# Side-chain changes in a minibinder against HisH

Target, the bacterial imidazole glycerol phosphate synthase subunit HisH: MASSNVVTIVDYGMGNIGSLINMFRRIGVQSEVASDLRSIGQARKIMLPGVGAFGAAMDRIDALGLREVLRAKALEEQIPFMGICLGMQLLTRSSAESPGAKGLDLIPADTVRFPRVQGLKVPHMGWNEVSVTHPTALTTPLPPEPRFYFVHSYYVKADDPADVMLRCHYGLDFDAGLHRGNIYGAQFHPEKSHKFGMALLKGFAEVPC

Starting minibinder, 77 residues: MNINLKELELVKVFPTSSDEAFAGFTVKQILSLLDDDDPDSMLVVFDNDEKDGKTYQVFYLFDRKKGEIKVYRRVIN

Here is the predicted structure of the unmutated complex.
């Protein structure tokens, strides 16, 4: 069981990997960075990050040949697998941001844009509270009144409410966190969310392999 | 990816007070996503330039001493 608690951060060339490494170090969790089939194939616990456009991320994942190994780790081997920010959106089938692009399709859901309504600024940017819809390894350790840092123009719309662990309000109520079996998602940036992000990421690190 | 800034093209420098944007991100958004505690923290995105049909990897770095966001890029396809 030693060394099995290493979080493998997938680096496909987008996001801020340094911030994740620093956050894991701060909470005493060992992490490593992987960008190739062999390293990802050996992973026992995966973090899929990202910032930017859905289609560009999937194009890069495909160019690196990582789609199939990521799906196998999540669905066949069923290791702990978490997507954050853009990485949560990549867990879904599709995104309105990039019509025709297909996600990893790990959780039944699609990614859609916030509506264009008067008074609602897009992207959703800043600190916002979330509500827990059911307890999970990630939500149980959260301090009261959990707040996270959001920067996104699109949000995930899960098919099944049972797959949603966190909800948030910004112009409308949306699915801010997902949980289906071994697969977790967070729309916010835990690495920028101070004690709340630390609690969430520590919860993920402690999910048994 | 191992990133050597000497191998990248410096394309823009913004003061942190700027209201401008590059590759779809405002200076405010970039600052909010960079790690406050790591001076080497970089935010990386892709940008498709419709004028030349190329895809760029764009790197944002906060130069804390100068109070500036430096923007570098390289062609990836």

The target site combined a glycine-rich loop (Gly13 to Asn16), nonpolar surfaces at Val51, Met125, Tyr149 and Val151, and polar groups at Ser19, Asn22, Arg26 and Lys192. The binder approached it with its first helix, adjoining loops and two strands. All structures and outcomes here were predicted computationally, and none was measured.

## 1. Ser32Ala

Ser32, in the binder's first helix, lay against target Tyr149 and hydrogen-bonded to it, while its backbone bonded to target Lys192. The variant ranked higher and became the running best. Alanine kept the ring contact and backbone bond, although binder Leu33 lost touch with target Val151. The hydroxyl seemed dispensable, and alanine's preference for helices may have helped.

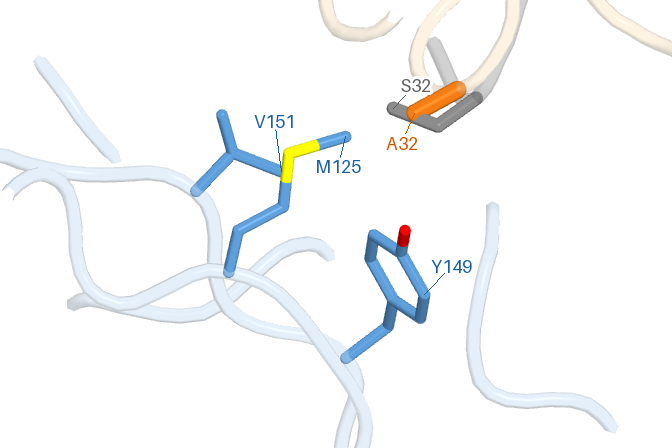
Ser32Ala beside target Met125, Tyr149 and Val151, with the old side chain gray, the new one orange and target residues blue. In every panel, a dashed line is a polar contact in that particular model; the discussion ignores those that don't recur across predictions.

## 2. Leu33Thr

Leu33, in the same helix, contacted target Val51 and His189 and made a backbone hydrogen bond to Asn16. Threonine was predicted to be strongly deleterious. No reliable binding mode emerged, perhaps because this short, polar, β-branched residue could not replace leucine's packing.

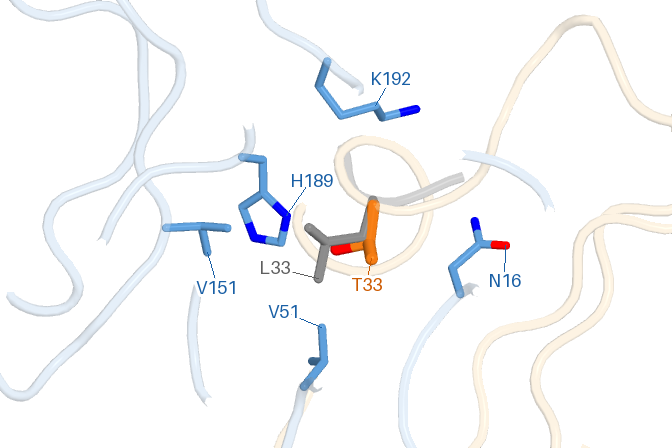
Leu33Thr with target Asn16, Val51, Val151, His189 and Lys192.

## 3. Leu33Ala

Alanine next replaced the leucine that reached target Val51 and His189. This variant ranked far lower, and its placement was also uncertain. Since alanine suits helices, the loss of nonpolar bulk was the likelier cause.

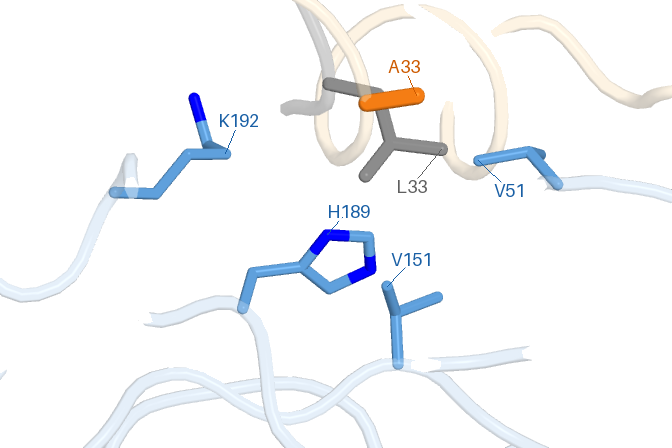
Leu33Ala with target Val51, Val151, His189 and Lys192.

## 4. Lys28Ser/Leu34Phe/Val44Gln

Helical Lys28 rested on target Met125, while loop residue Leu34 and strand residue Val44 made backbone hydrogen bonds to target Lys192 and Gly15, respectively. Together the changes were predicted to be highly deleterious. Both backbone bonds survived, but Ser28 only grazed Met125. Lost packing may have contributed, though no change was tested alone.

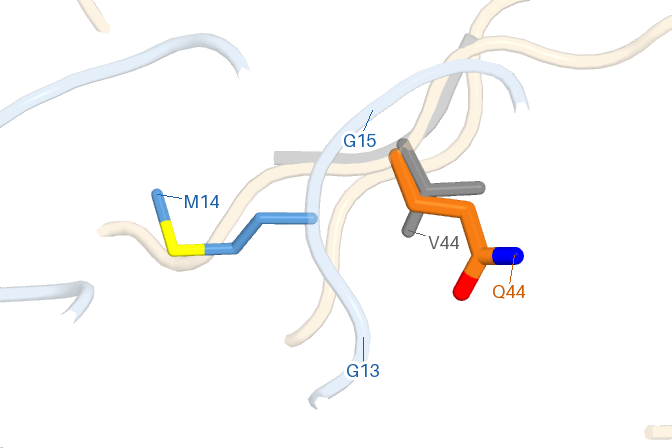
Val44Gln beside target Gly13, Met14 and Gly15.

## 5. Ala32Ser/Leu33Phe/Leu34Val

These consecutive binder residues contacted target Tyr149, Val51 and His189, with backbone bonds to Asn16 and Lys192. The variant ranked far below the running best and could not be placed with confidence. Given the other results at position 33, a poorly fitting phenylalanine was a plausible but unisolated cause.

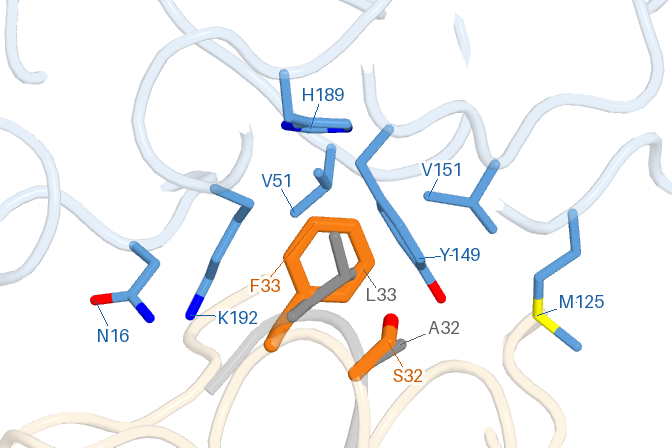
Leu33Phe and Ala32Ser amid target Asn16, Val51, Tyr149, His189 and Lys192.

## 6. Asp35Lys

Asp35, in the loop after the binder's helix, hydrogen-bonded to target Asn22. Reversing its charge was predicted to be strongly deleterious. Lys35 merely brushed target Tyr149, and surrounding bonds rearranged: target Lys192 switched from the backbones of Ala32 and Leu34 to that of Leu33, and target Asn16 from Ser41 to Asp37. A positive charge probably suited the neighborhood of target Arg26 and Lys192 poorly.

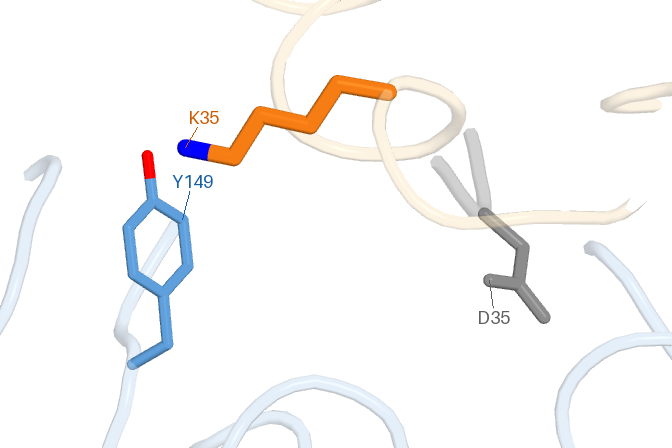
Asp35Lys near target Tyr149, with the old binder laid onto the new pose.

## 7. Asp38Pro

Binder loop residue Asp38 also hydrogen-bonded to target Asn22. With proline there, the design ranked lower. Pro38 leaned against Asn22 without bonding, Asp35 lost its own bond to that residue, and target Lys192 again switched to the Leu33 backbone. Removing a carboxylate and stiffening the backbone may both have disturbed the loop.

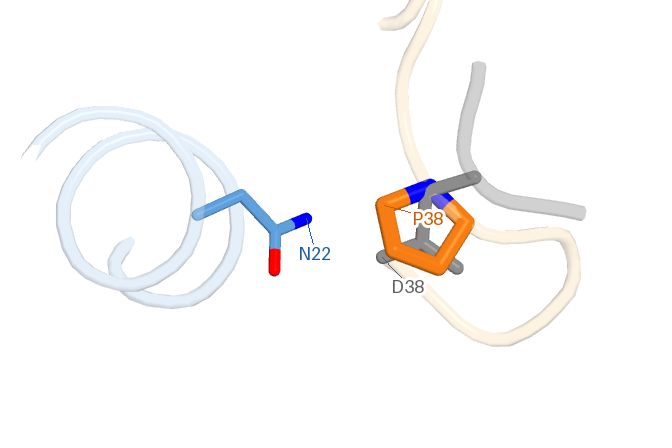
Asp38Pro beside target Asn22.

## 8. Asp35Ser

Serine replaced the binder aspartate that bonded to target Asn22. The predicted effect was severely deleterious. Ser35 bonded to target Ser19 instead, and binder Asp36 gained a salt bridge to target Lys192. Because a neutral residue also fared badly, loss of the carboxylate probably mattered beyond any repulsion of lysine.

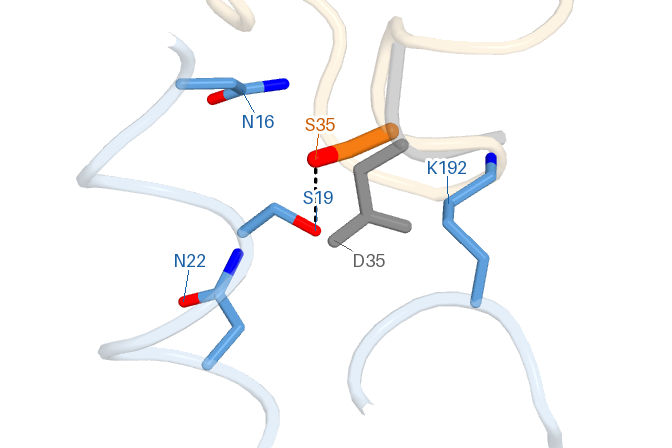
Asp35Ser with target Asn16, Ser19, Asn22 and Lys192.

## 9. Leu43Met

Leu43, on the binder's second strand, lay against target Gly15 and Val51. The methionine variant ranked much lower. It retained only the Val51 contact, suggesting that branched leucine fitted the glycine-rich loop better than a flexible, linear side chain.

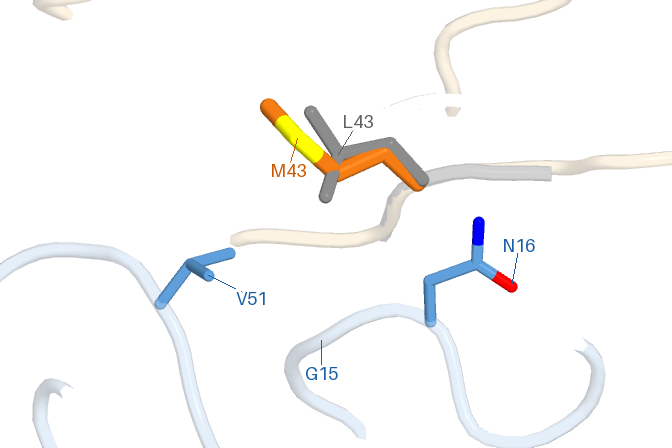
Leu43Met with target Gly15, Asn16 and Val51.

## 10. Ala32Ser/Leu34Lys/Phe46Ser

Ala32 touched target Tyr149 and, like Leu34, bonded through its backbone to Lys192; Phe46, on the second strand, covered target Gly13, Met14 and Arg60. This combination was predicted to be strongly deleterious. The binder docked differently, leaving Ser32 and Lys34 without stable partners and Ser46 just within reach of target Trp127. Weakening two separate patches may have caused the shift.

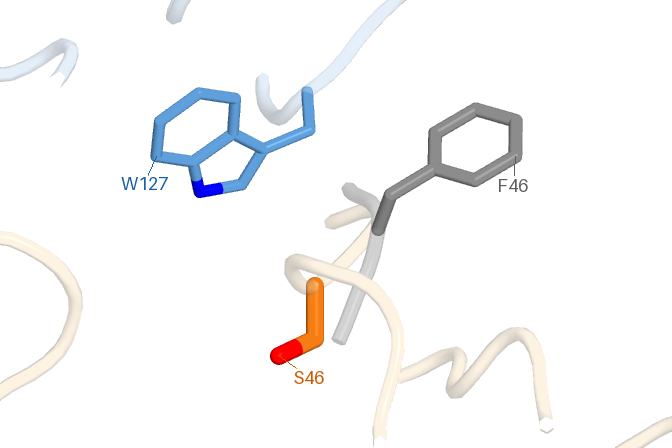
Phe46Ser near target Trp127, with the old binder laid onto the new pose.

## 11. Met42Ile/Val44Ala

Loop residue Met42 made only marginal contact with target Gly15 and Asn16, and Val44 paired with the Gly15 backbone. The variant ranked higher, so both changes were kept. Ile42 and Ala44 reproduced those interactions, while binder Leu33 lost contact with target Val51. The contacts did not explain the gain.

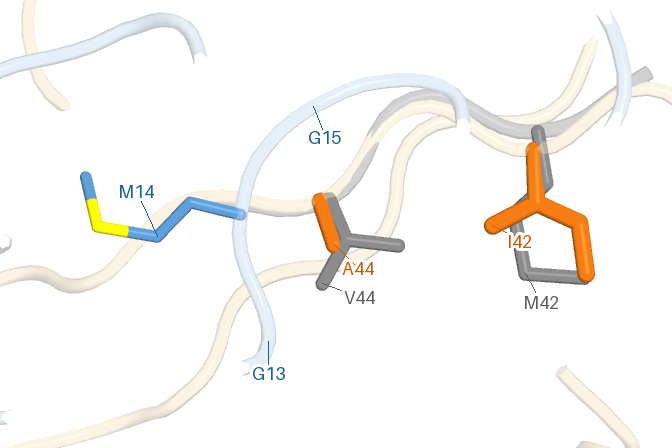
Val44Ala and Met42Ile beside target Gly13, Met14 and Gly15.

## 12. Gln29Met/Gln57His/Phe62Lys

Helical Gln29 touched target Met125. On the binder's third strand, Gln57 hydrogen-bonded to the target's Gly13 backbone, and Phe62 had no lasting target contact. The set was predicted to be beneficial and became the running best. Met29 spread across target Pro123, Met125 and Val151, His57 kept the bond while also resting against Gly13, and Lys62 remained uninvolved. Broader packing was a plausible reason, although no single change could be credited.

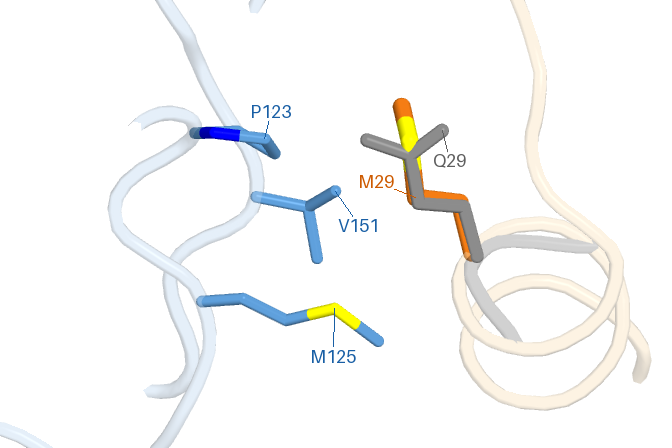
Gln29Met with target Pro123, Met125 and Val151.

## 13. Asp35His

In the running best, Asp35 now formed a salt bridge with target Arg26 alongside its bond to Asn22. Histidine ranked lower. It lost both interactions and settled against target Ser19, again suggesting that a carboxylate suited this position.

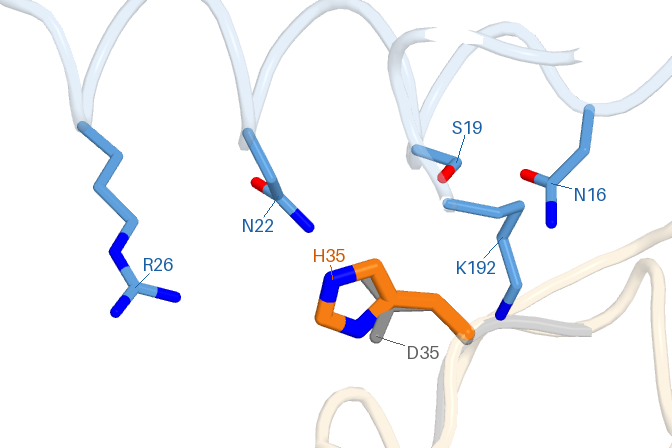
Asp35His with target Ser19, Asn22 and Arg26.

## 14. Phe25Ser/Ser41Leu

Among the binder's loop residues, Phe25 lay over target Val51 and Gly52, and Ser41 hydrogen-bonded to Asn16. The pair ranked far lower. Ser25 scarcely reached target Pro123, and Leu41 pressed against target Gly18 and Ser19. Binder Leu34 and Asp35 also lost their polar interactions. Either the missing ring or the bulk replacing a hydroxyl could have been responsible.

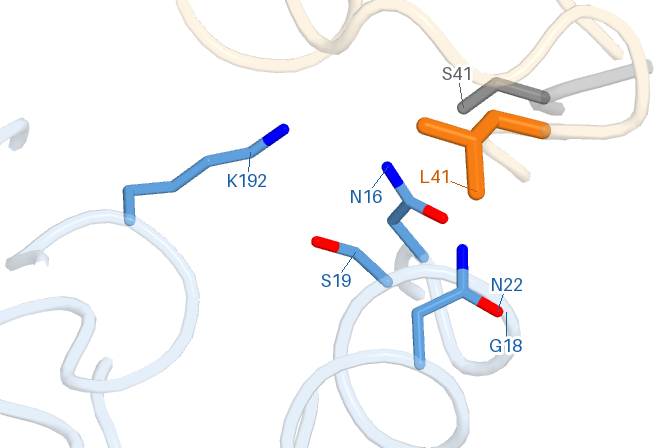
Ser41Leu with target Asn16, Gly18, Ser19 and Asn22.

## 15. Ala32Trp/Ala44Ser/Phe46Ser

Ala32 adjoined target Tyr149, Ala44 paired with the Gly15 backbone, and Phe46 covered Gly13, Met14 and Arg60. The changes were jointly predicted to be deleterious. Trp32 added contacts with target Met125, Gly126, Phe150 and Val151, and Ser44 bonded to the target's Gly13 backbone. However, Ser46 no longer reached Gly13, and binder Asp35 lost target Asn22 and Arg26. These losses may have outweighed the additions.

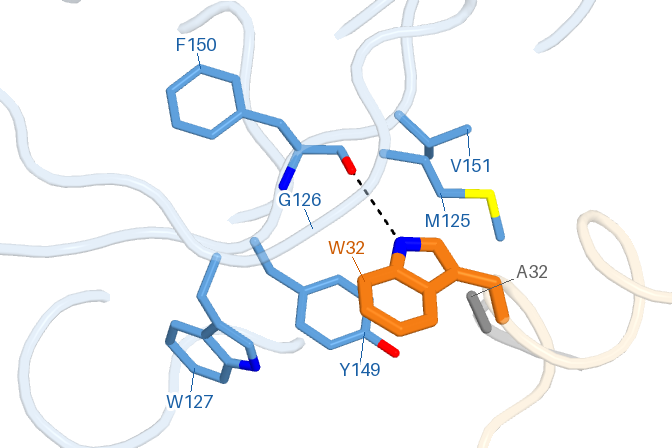
Ala32Trp with target Met125, Gly126, Tyr149, Phe150 and Val151.

## 16. Phe46Leu

Leucine replaced the binder ring that covered target Gly13, Met14 and Arg60. This change was predicted to be roughly neutral and was not adopted. Leu46 kept target Met14 and Arg60 and exchanged Gly13 for Ala56, while binder Leu43 lost target Val51. Nonpolar bulk appeared sufficient without an aromatic ring.

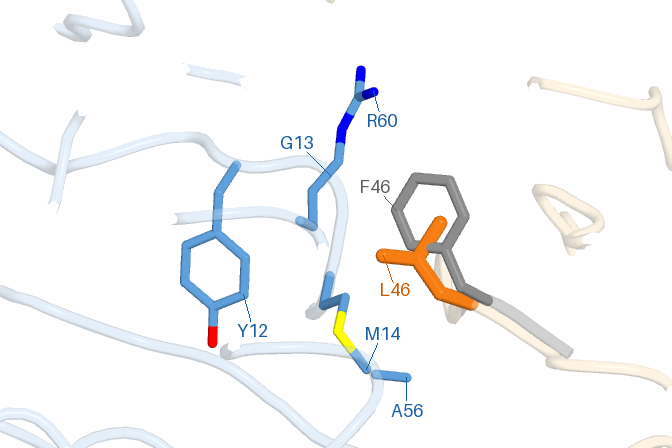
Phe46Leu with target Gly13, Met14, Ala56 and Arg60.

## Final design and target preferences

Variant 12 was the best overall, carrying Gln29Met/Ser32Ala/Met42Ile/Val44Ala/Gln57His/Phe62Lys. It ranked far higher than the starting design, and its interface was predicted with confidence.

Final sequence: MNINLKELELVKVFPTSSDEAFAGFTVKMILALLDDDDPDSILAVFDNDEKDGKTYHVFYLKDRKKGEIKVYRRVIN

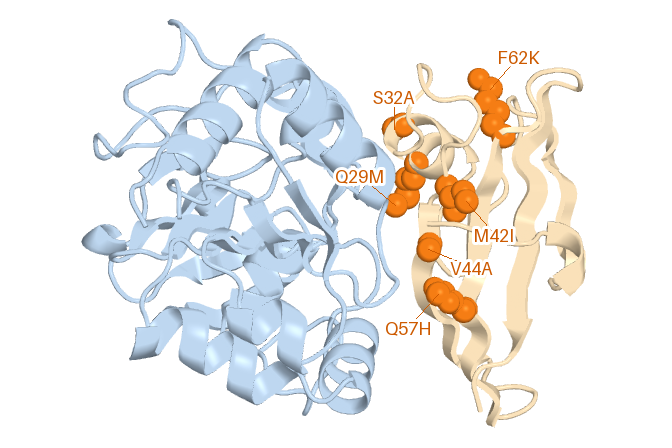
The final complex, with the target pale blue, the binder pale orange and side chains that differ from the start as orange spheres.

The predictions favored nonpolar binder residues of specific shape: Leu33 against target His189, Leu43 against Gly15 and Val51, and phenylalanine or leucine at position 46 against Met14 and Arg60. Alanine was preferred to serine at position 32, beside target Tyr149. With less isolated support, they favored Phe25 over target Val51 and Gly52, Met29 across Pro123, Met125 and Val151, and His57 at Gly13.

The preferred polar contacts joined binder Asp35 to target Asn22 and Arg26, Asp38 to Asn22 and, less certainly, Ser41 to Asn16. Backbone bonds tied binder positions 32 and 34 to target Lys192, 33 to Asn16, and 44 to Gly15. The predictions argued against shrinking Leu33, substituting methionine for Leu43, replacing Asp35, placing proline at position 38, or adding contacts at the expense of this polar network.